Engineer: The starting design is a 112-residue nanobody against a DUF930 domain-containing protein from Hyphomicrobiales, with each chain numbered sequentially.

Target: MRRLACALALLLSSAPCSAADAGLAASLRRLEPETRFHQLCDIETMRRIQEEGGPLKPDRMVMDAIRPATATGDTLSGSGAAIRSGGKWYRLAFSCRATGDRMRVLALTYRVGAAIPQKDWESYGLWR

Starting design: EVQLVESGGGLVQAGGSLRLSCVASGITLDNYLMAWYRQPPGNERDWVATILDTDLFYADSVKGRFTVSRDNAKNTLYLQMNSLEPEDTATYYCWDNESRIWGQGTLVTVSS

How does it sit?

Analyst: Every structure and outcome here is a computed prediction, and real binding may differ. The nanobody lies along a target strand, pairing backbones through CDR1 Leu33 with Val112 and CDR3 Glu98 with Tyr110. Its Trp47, Thr50 and Phe57 gather around Pro55 in a target loop, while its Tyr37, Trp95 and Asn97 meet Glu52 on a target helix. Salt bridges join binder Asp55 to target Lys88 and binder Glu98 to target Arg111.

Engineer: What does N97L do? In CDR3, Asn97 hydrogen-bonds to the target's Glu52 and rests against its Tyr110.

Analyst: Predicted binding is much weaker, and the variant has no reliable placement. Leucine is similar in size but cannot hydrogen-bond through its side chain, so it probably leaves that carboxylate short of a partner.

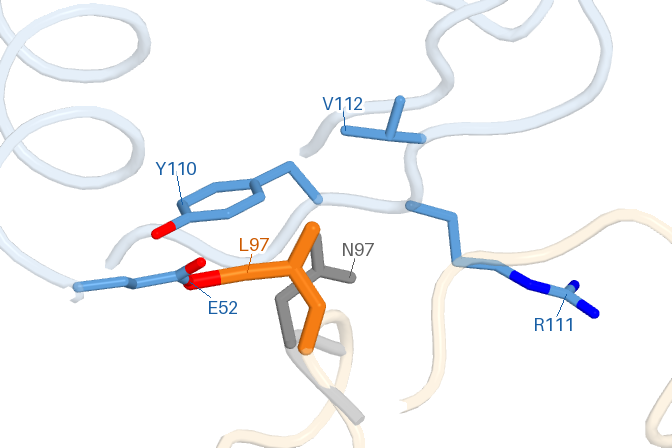
N97L is shown by target Glu52, Tyr110, Arg111 and Val112, with the old side chain gray, the new one orange and target residues blue. Each close-up shows one of several predicted models, with close polar atoms joined by dashes; the text follows the consensus of the predictions, so the two can differ.

Engineer: And L52M, in CDR2? The binder's Leu52 nestles among target Leu56, Tyr90, Val112 and Gly113.

Analyst: This variant is predicted to bind far more weakly, with no dependable pose. Methionine is also hydrophobic, but this patch may suit a compact, branched side chain better than a long, flexible one.

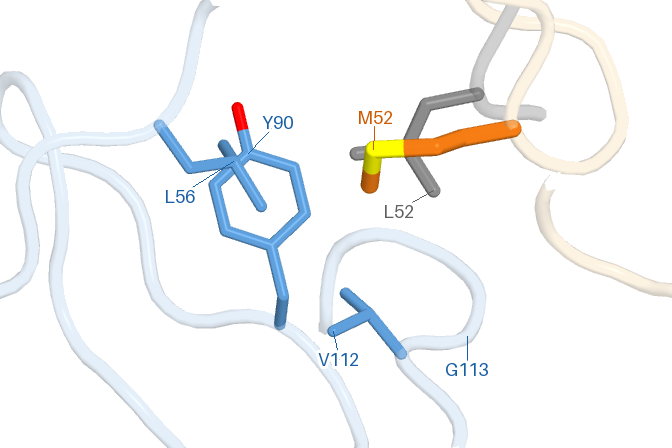
L52M is shown with target Leu56, Tyr90, Val112 and Gly113.

Engineer: M34E changes a CDR1 residue that has no lasting contact with the target.

Analyst: Predicted binding is unchanged, and glutamate finds no steady partner either. This position usually faces the nanobody's core, so a charge could carry a folding cost that this result does not address.

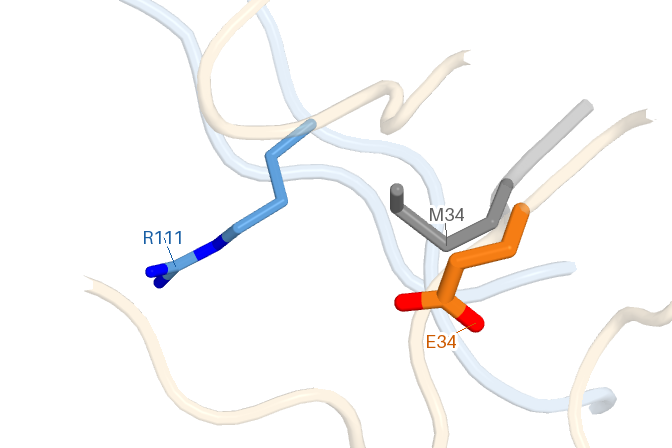
M34E is shown with target Arg111.

Engineer: What about L29F, also in CDR1, where Leu29 only grazes the target's Arg111?

Analyst: It makes no real difference to predicted binding. Phenylalanine holds no steady contact, and although binder Asp55 gains a hydrogen bond to target Tyr90, that brings no evident benefit. The parent stays.

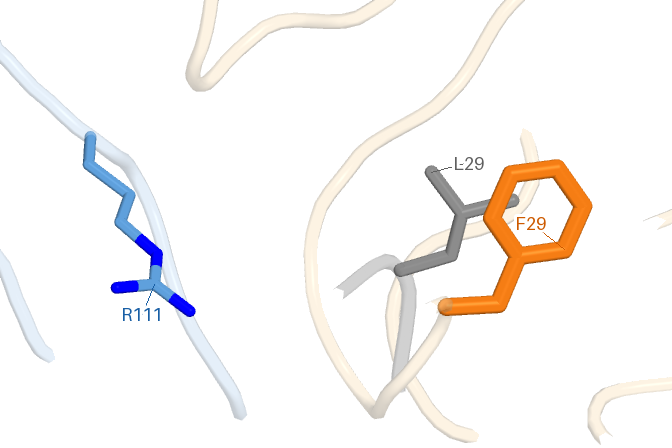
L29F is shown with target Arg111.

Engineer: D53N removes a charge from CDR2, where Asp53 lies against the target's Ala114.

Analyst: Predicted binding is sharply reduced, and the complex cannot be placed with confidence. Contact with an alanine does not explain that. The carboxylate might support the loop's shape or complement the target's positive charge, but both are guesses.

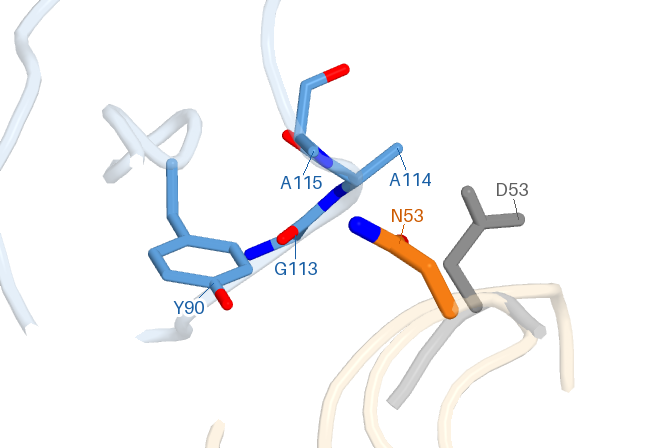
D53N, laid onto the parent's pose, is shown with target Tyr90, Gly113, Ala114 and Ala115.

Engineer: N97Q lengthens the side chain that meets target Glu52 and Tyr110 by one carbon. What happens?

Analyst: The variant is predicted to bind much more tightly and becomes the parent. Gln97 lies against target Arg111 and Val112 and hydrogen-bonds to the Val112 backbone. Nearby, binder Arg100 gains a salt bridge to Glu52 and a hydrogen bond to the Tyr110 backbone, and binder Phe57 reaches target Tyr90. Binder Leu33 and Glu98 lose their packing against Val112 and Arg111, respectively. The longer amide probably anchors CDR3 better to the strand.

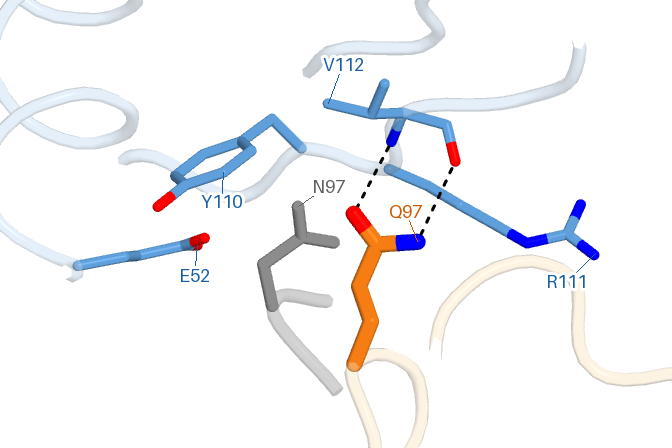
N97Q is shown with target Glu52, Tyr110, Arg111 and Val112.

Engineer: Then Q97F puts a ring where glutamine touches target Arg111 and Val112 and bonds to the strand's backbone.

Analyst: Much weaker binding is predicted, without a trustworthy pose. Phenylalanine is bulky and has no amide, so it may both crowd the site and leave polar groups unsatisfied.

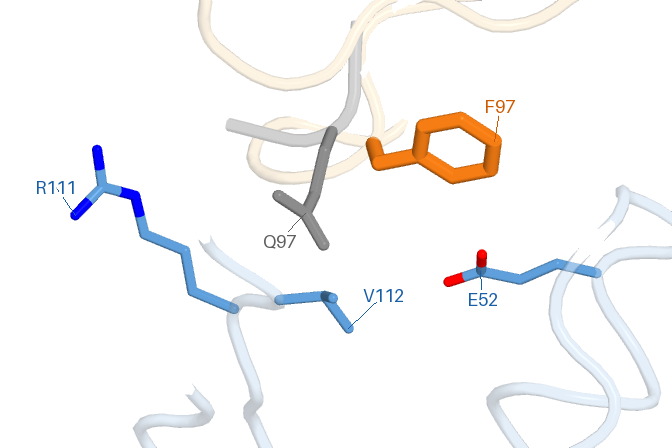
Q97F, laid onto the parent's pose, is shown with target Glu52, Arg111 and Val112.

Engineer: How does R100S fare? This CDR3 arginine forms the salt bridge with target Glu52, and both touches Tyr110 and bonds to its backbone.

Analyst: Predicted binding stays about the same, so the arginine remains. Serine makes no steady contact. Binder Gln97 shifts off Arg111 to lie against Tyr110 and Glu52, hydrogen-bonding to the latter, and binder Phe57 leaves Tyr90. The glutamine may be compensating for the lost salt bridge.

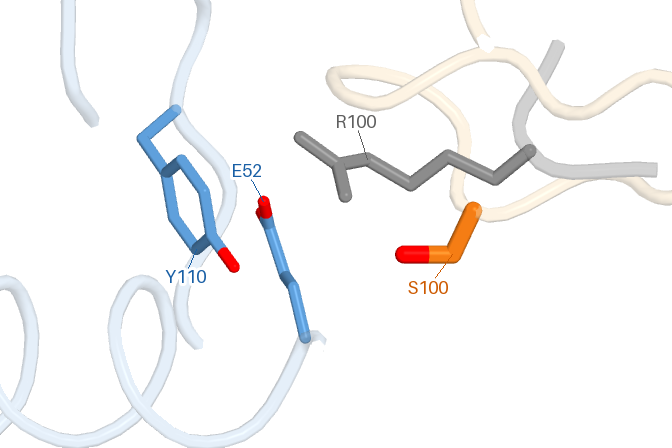
R100S is shown with target Glu52 and Tyr110.

Engineer: E98G removes the CDR3 side chain that forms a salt bridge with the target's Arg111.

Analyst: Predicted binding is improved, and the change is carried forward. Gly98 only brushes target Tyr110 and Arg111. Binder Gln97 again leaves Arg111, settling against Tyr110 and Glu52 with a hydrogen bond to Glu52. The binder's Arg100 loses its salt bridge and its Phe57 loses Tyr90. Glycine's flexibility may let the loop seat better, since that glutamine shift also accompanies R100S without any gain.

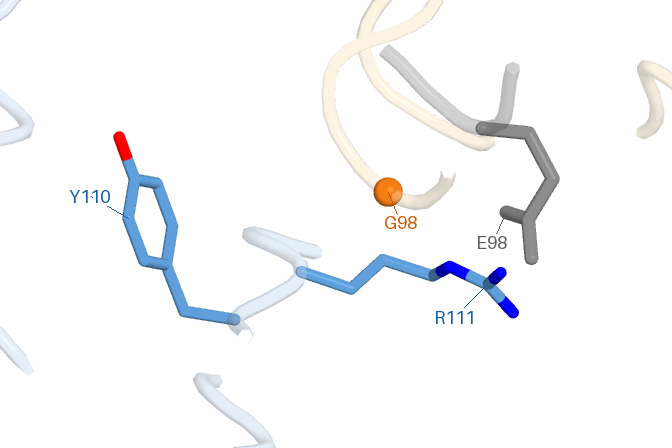
E98G is shown with target Tyr110 and Arg111.

Engineer: Back in CDR1, what about N31E? Asn31 has no consistent contact with the target.

Analyst: Binding is predicted to be much as before. Glutamate just skims target Gly113 and Ala114, and binder Arg100 regains its salt bridge to Glu52. Position 31 seems too peripheral for the charge to matter, and the parent stands.

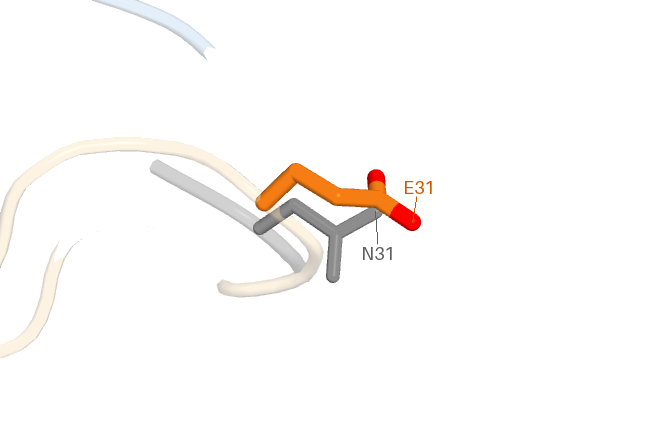
N31E is shown, with no target residue close enough to be drawn.

Engineer: Y32F takes the hydroxyl off the CDR1 tyrosine that leans on target Arg111.

Analyst: That leaves predicted binding unchanged. Phenylalanine leans on the same arginine, suggesting the hydroxyl contributes little. Tyrosine stays.

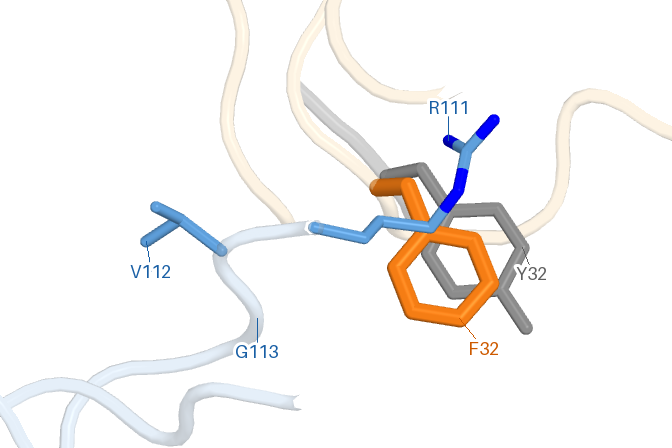
Y32F is shown with target Arg111, Val112 and Gly113.

Engineer: What about Q97L? In this parent, Gln97 touches target Glu52, Tyr110 and Val112, hydrogen-bonding to Glu52 and the Val112 backbone.

Analyst: It is predicted to bind far more weakly, and no convincing pose emerges. Leucine can make neither bond. Together with N97L and Q97F, this suggests that hydrophobic contact cannot substitute for an amide here.

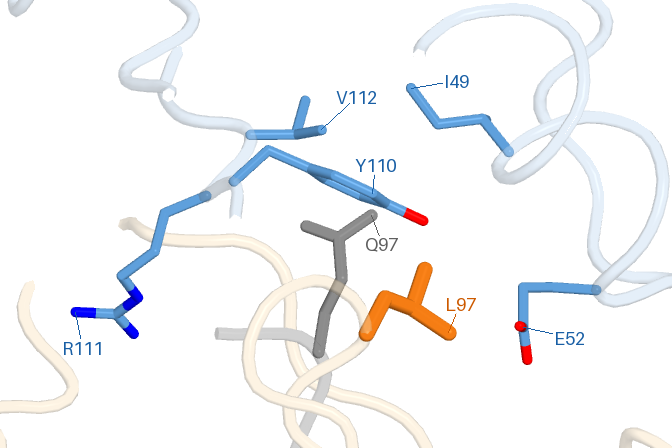
Q97L is shown with target Ile49, Glu52, Tyr110, Arg111 and Val112.

Engineer: Y32I replaces the whole ring that the binder lays against target Arg111.

Analyst: Predicted binding is neither stronger nor weaker, so the parent is kept. Isoleucine still touches Arg111. Apparently a sizeable nonpolar surface is enough, aromatic or otherwise.

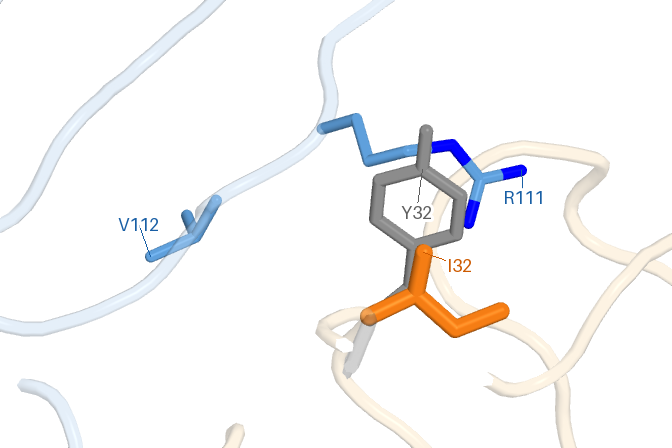
Y32I is shown with target Arg111 and Val112.

Engineer: And R100G? In the current parent, Arg100 has no steady hold on the target.

Analyst: No appreciable change in binding is predicted, and glycine makes no lasting contact either. As with serine, losing the arginine seems to cost little, though nothing favors replacing it.

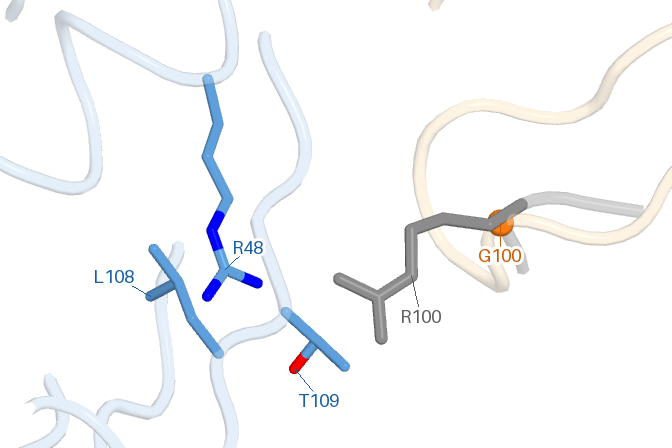
R100G is shown with target Arg48, Leu108 and Thr109.

Engineer: Q97N restores the original residue, now beside Gly98. The glutamine it replaces links target Glu52 to the Val112 backbone and touches Tyr110.

Analyst: Predicted binding is weaker, so glutamine stays. Asparagine makes both hydrogen bonds and touches Glu52 and Tyr110, but loses the packing against Val112. Binder Thr28 gains a backbone hydrogen bond to target Arg111 without making up the difference. The amide seems to preserve the pose, while glutamine's extra carbon probably improves the fit.

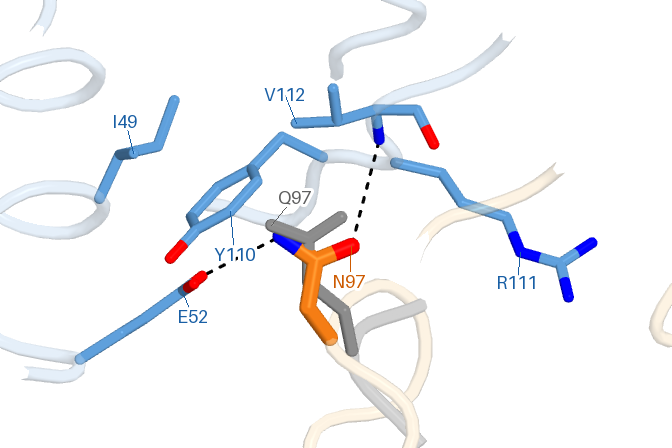
Q97N is shown with target Ile49, Glu52, Tyr110, Arg111 and Val112.

Engineer: L52I moves the branch point of a CDR2 side chain that currently touches target Tyr90, Val112 and Gly113.

Analyst: The variant is predicted to bind more tightly and takes over as parent. Isoleucine keeps those contacts and adds target Leu56, which leucine reaches in the starting design but not in the outgoing parent. Given the methionine result, shape likely matters as well as hydrophobicity, and branching near the backbone may fill this patch more snugly.

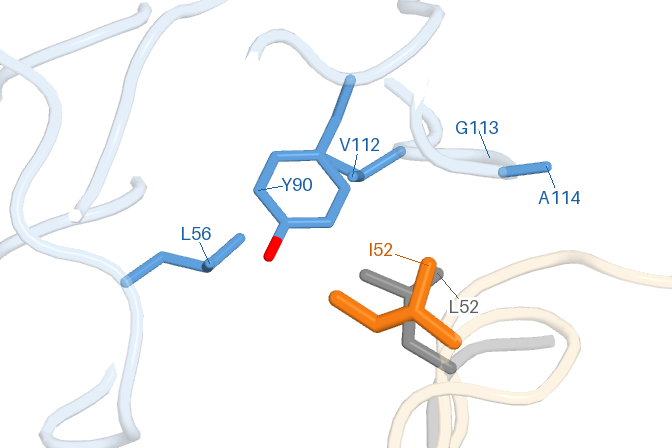
L52I is shown with target Leu56, Tyr90, Val112, Gly113 and Ala114.

Engineer: What does N31T do? In CDR1, Asn31 now lightly brushes target Gly113 and Ala114.

Analyst: Predicted binding is essentially unchanged. Threonine brushes the same pair, and binder Asp55 adds a hydrogen bond to target Tyr90 with no clear effect. Position 31 again looks tolerant, and the parent stays.

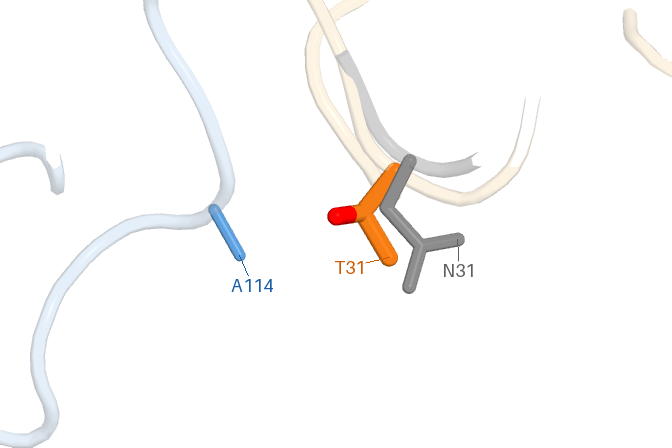
N31T is shown with target Ala114.

Engineer: Which design is best overall?

Analyst: The one carrying L52I+N97Q+E98G. Its predicted binding is much stronger than the starting design's, and its interface is modelled with confidence. Target Arg111 forms a salt bridge with binder Asp96 in this complex.

Final design: EVQLVESGGGLVQAGGSLRLSCVASGITLDNYLMAWYRQPPGNERDWVATIIDTDLFYADSVKGRFTVSRDNAKNTLYLQMNSLEPEDTATYYCWDQGSRIWGQGTLVTVSS

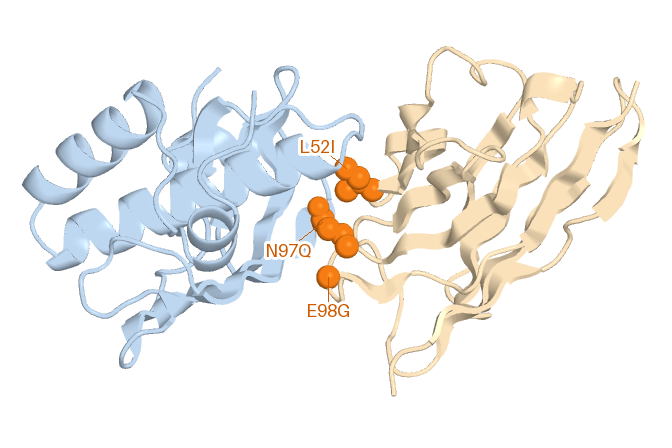
The whole final complex is shown with the target pale blue, the binder pale orange and the changed side chains as orange spheres.

Engineer: So what does this target want from a binder?

Analyst: The predictions favor an amide at binder position 97, preferably glutamine, bridging target Glu52 and the Val112 backbone, with glycine rather than glutamate beside it at 98. They favor a compact, branched hydrophobe at binder position 52, preferably isoleucine, against target Leu56, Tyr90, Val112 and Gly113. Aspartate is favored at binder position 53, for reasons the contacts leave unclear.

Around these, the modelled interface rests on binder Leu33 pairing with the target strand, Trp47, Thr50 and Phe57 covering target Pro55, Tyr37 and Trp95 meeting target Glu52, and Asp55 pairing with target Lys88, though no variant tests them. Binder positions 29, 31, 32, 34 and 100 tolerate the changes tried. What the predictions argue against is leucine or phenylalanine at 97, methionine at 52 and asparagine at 53.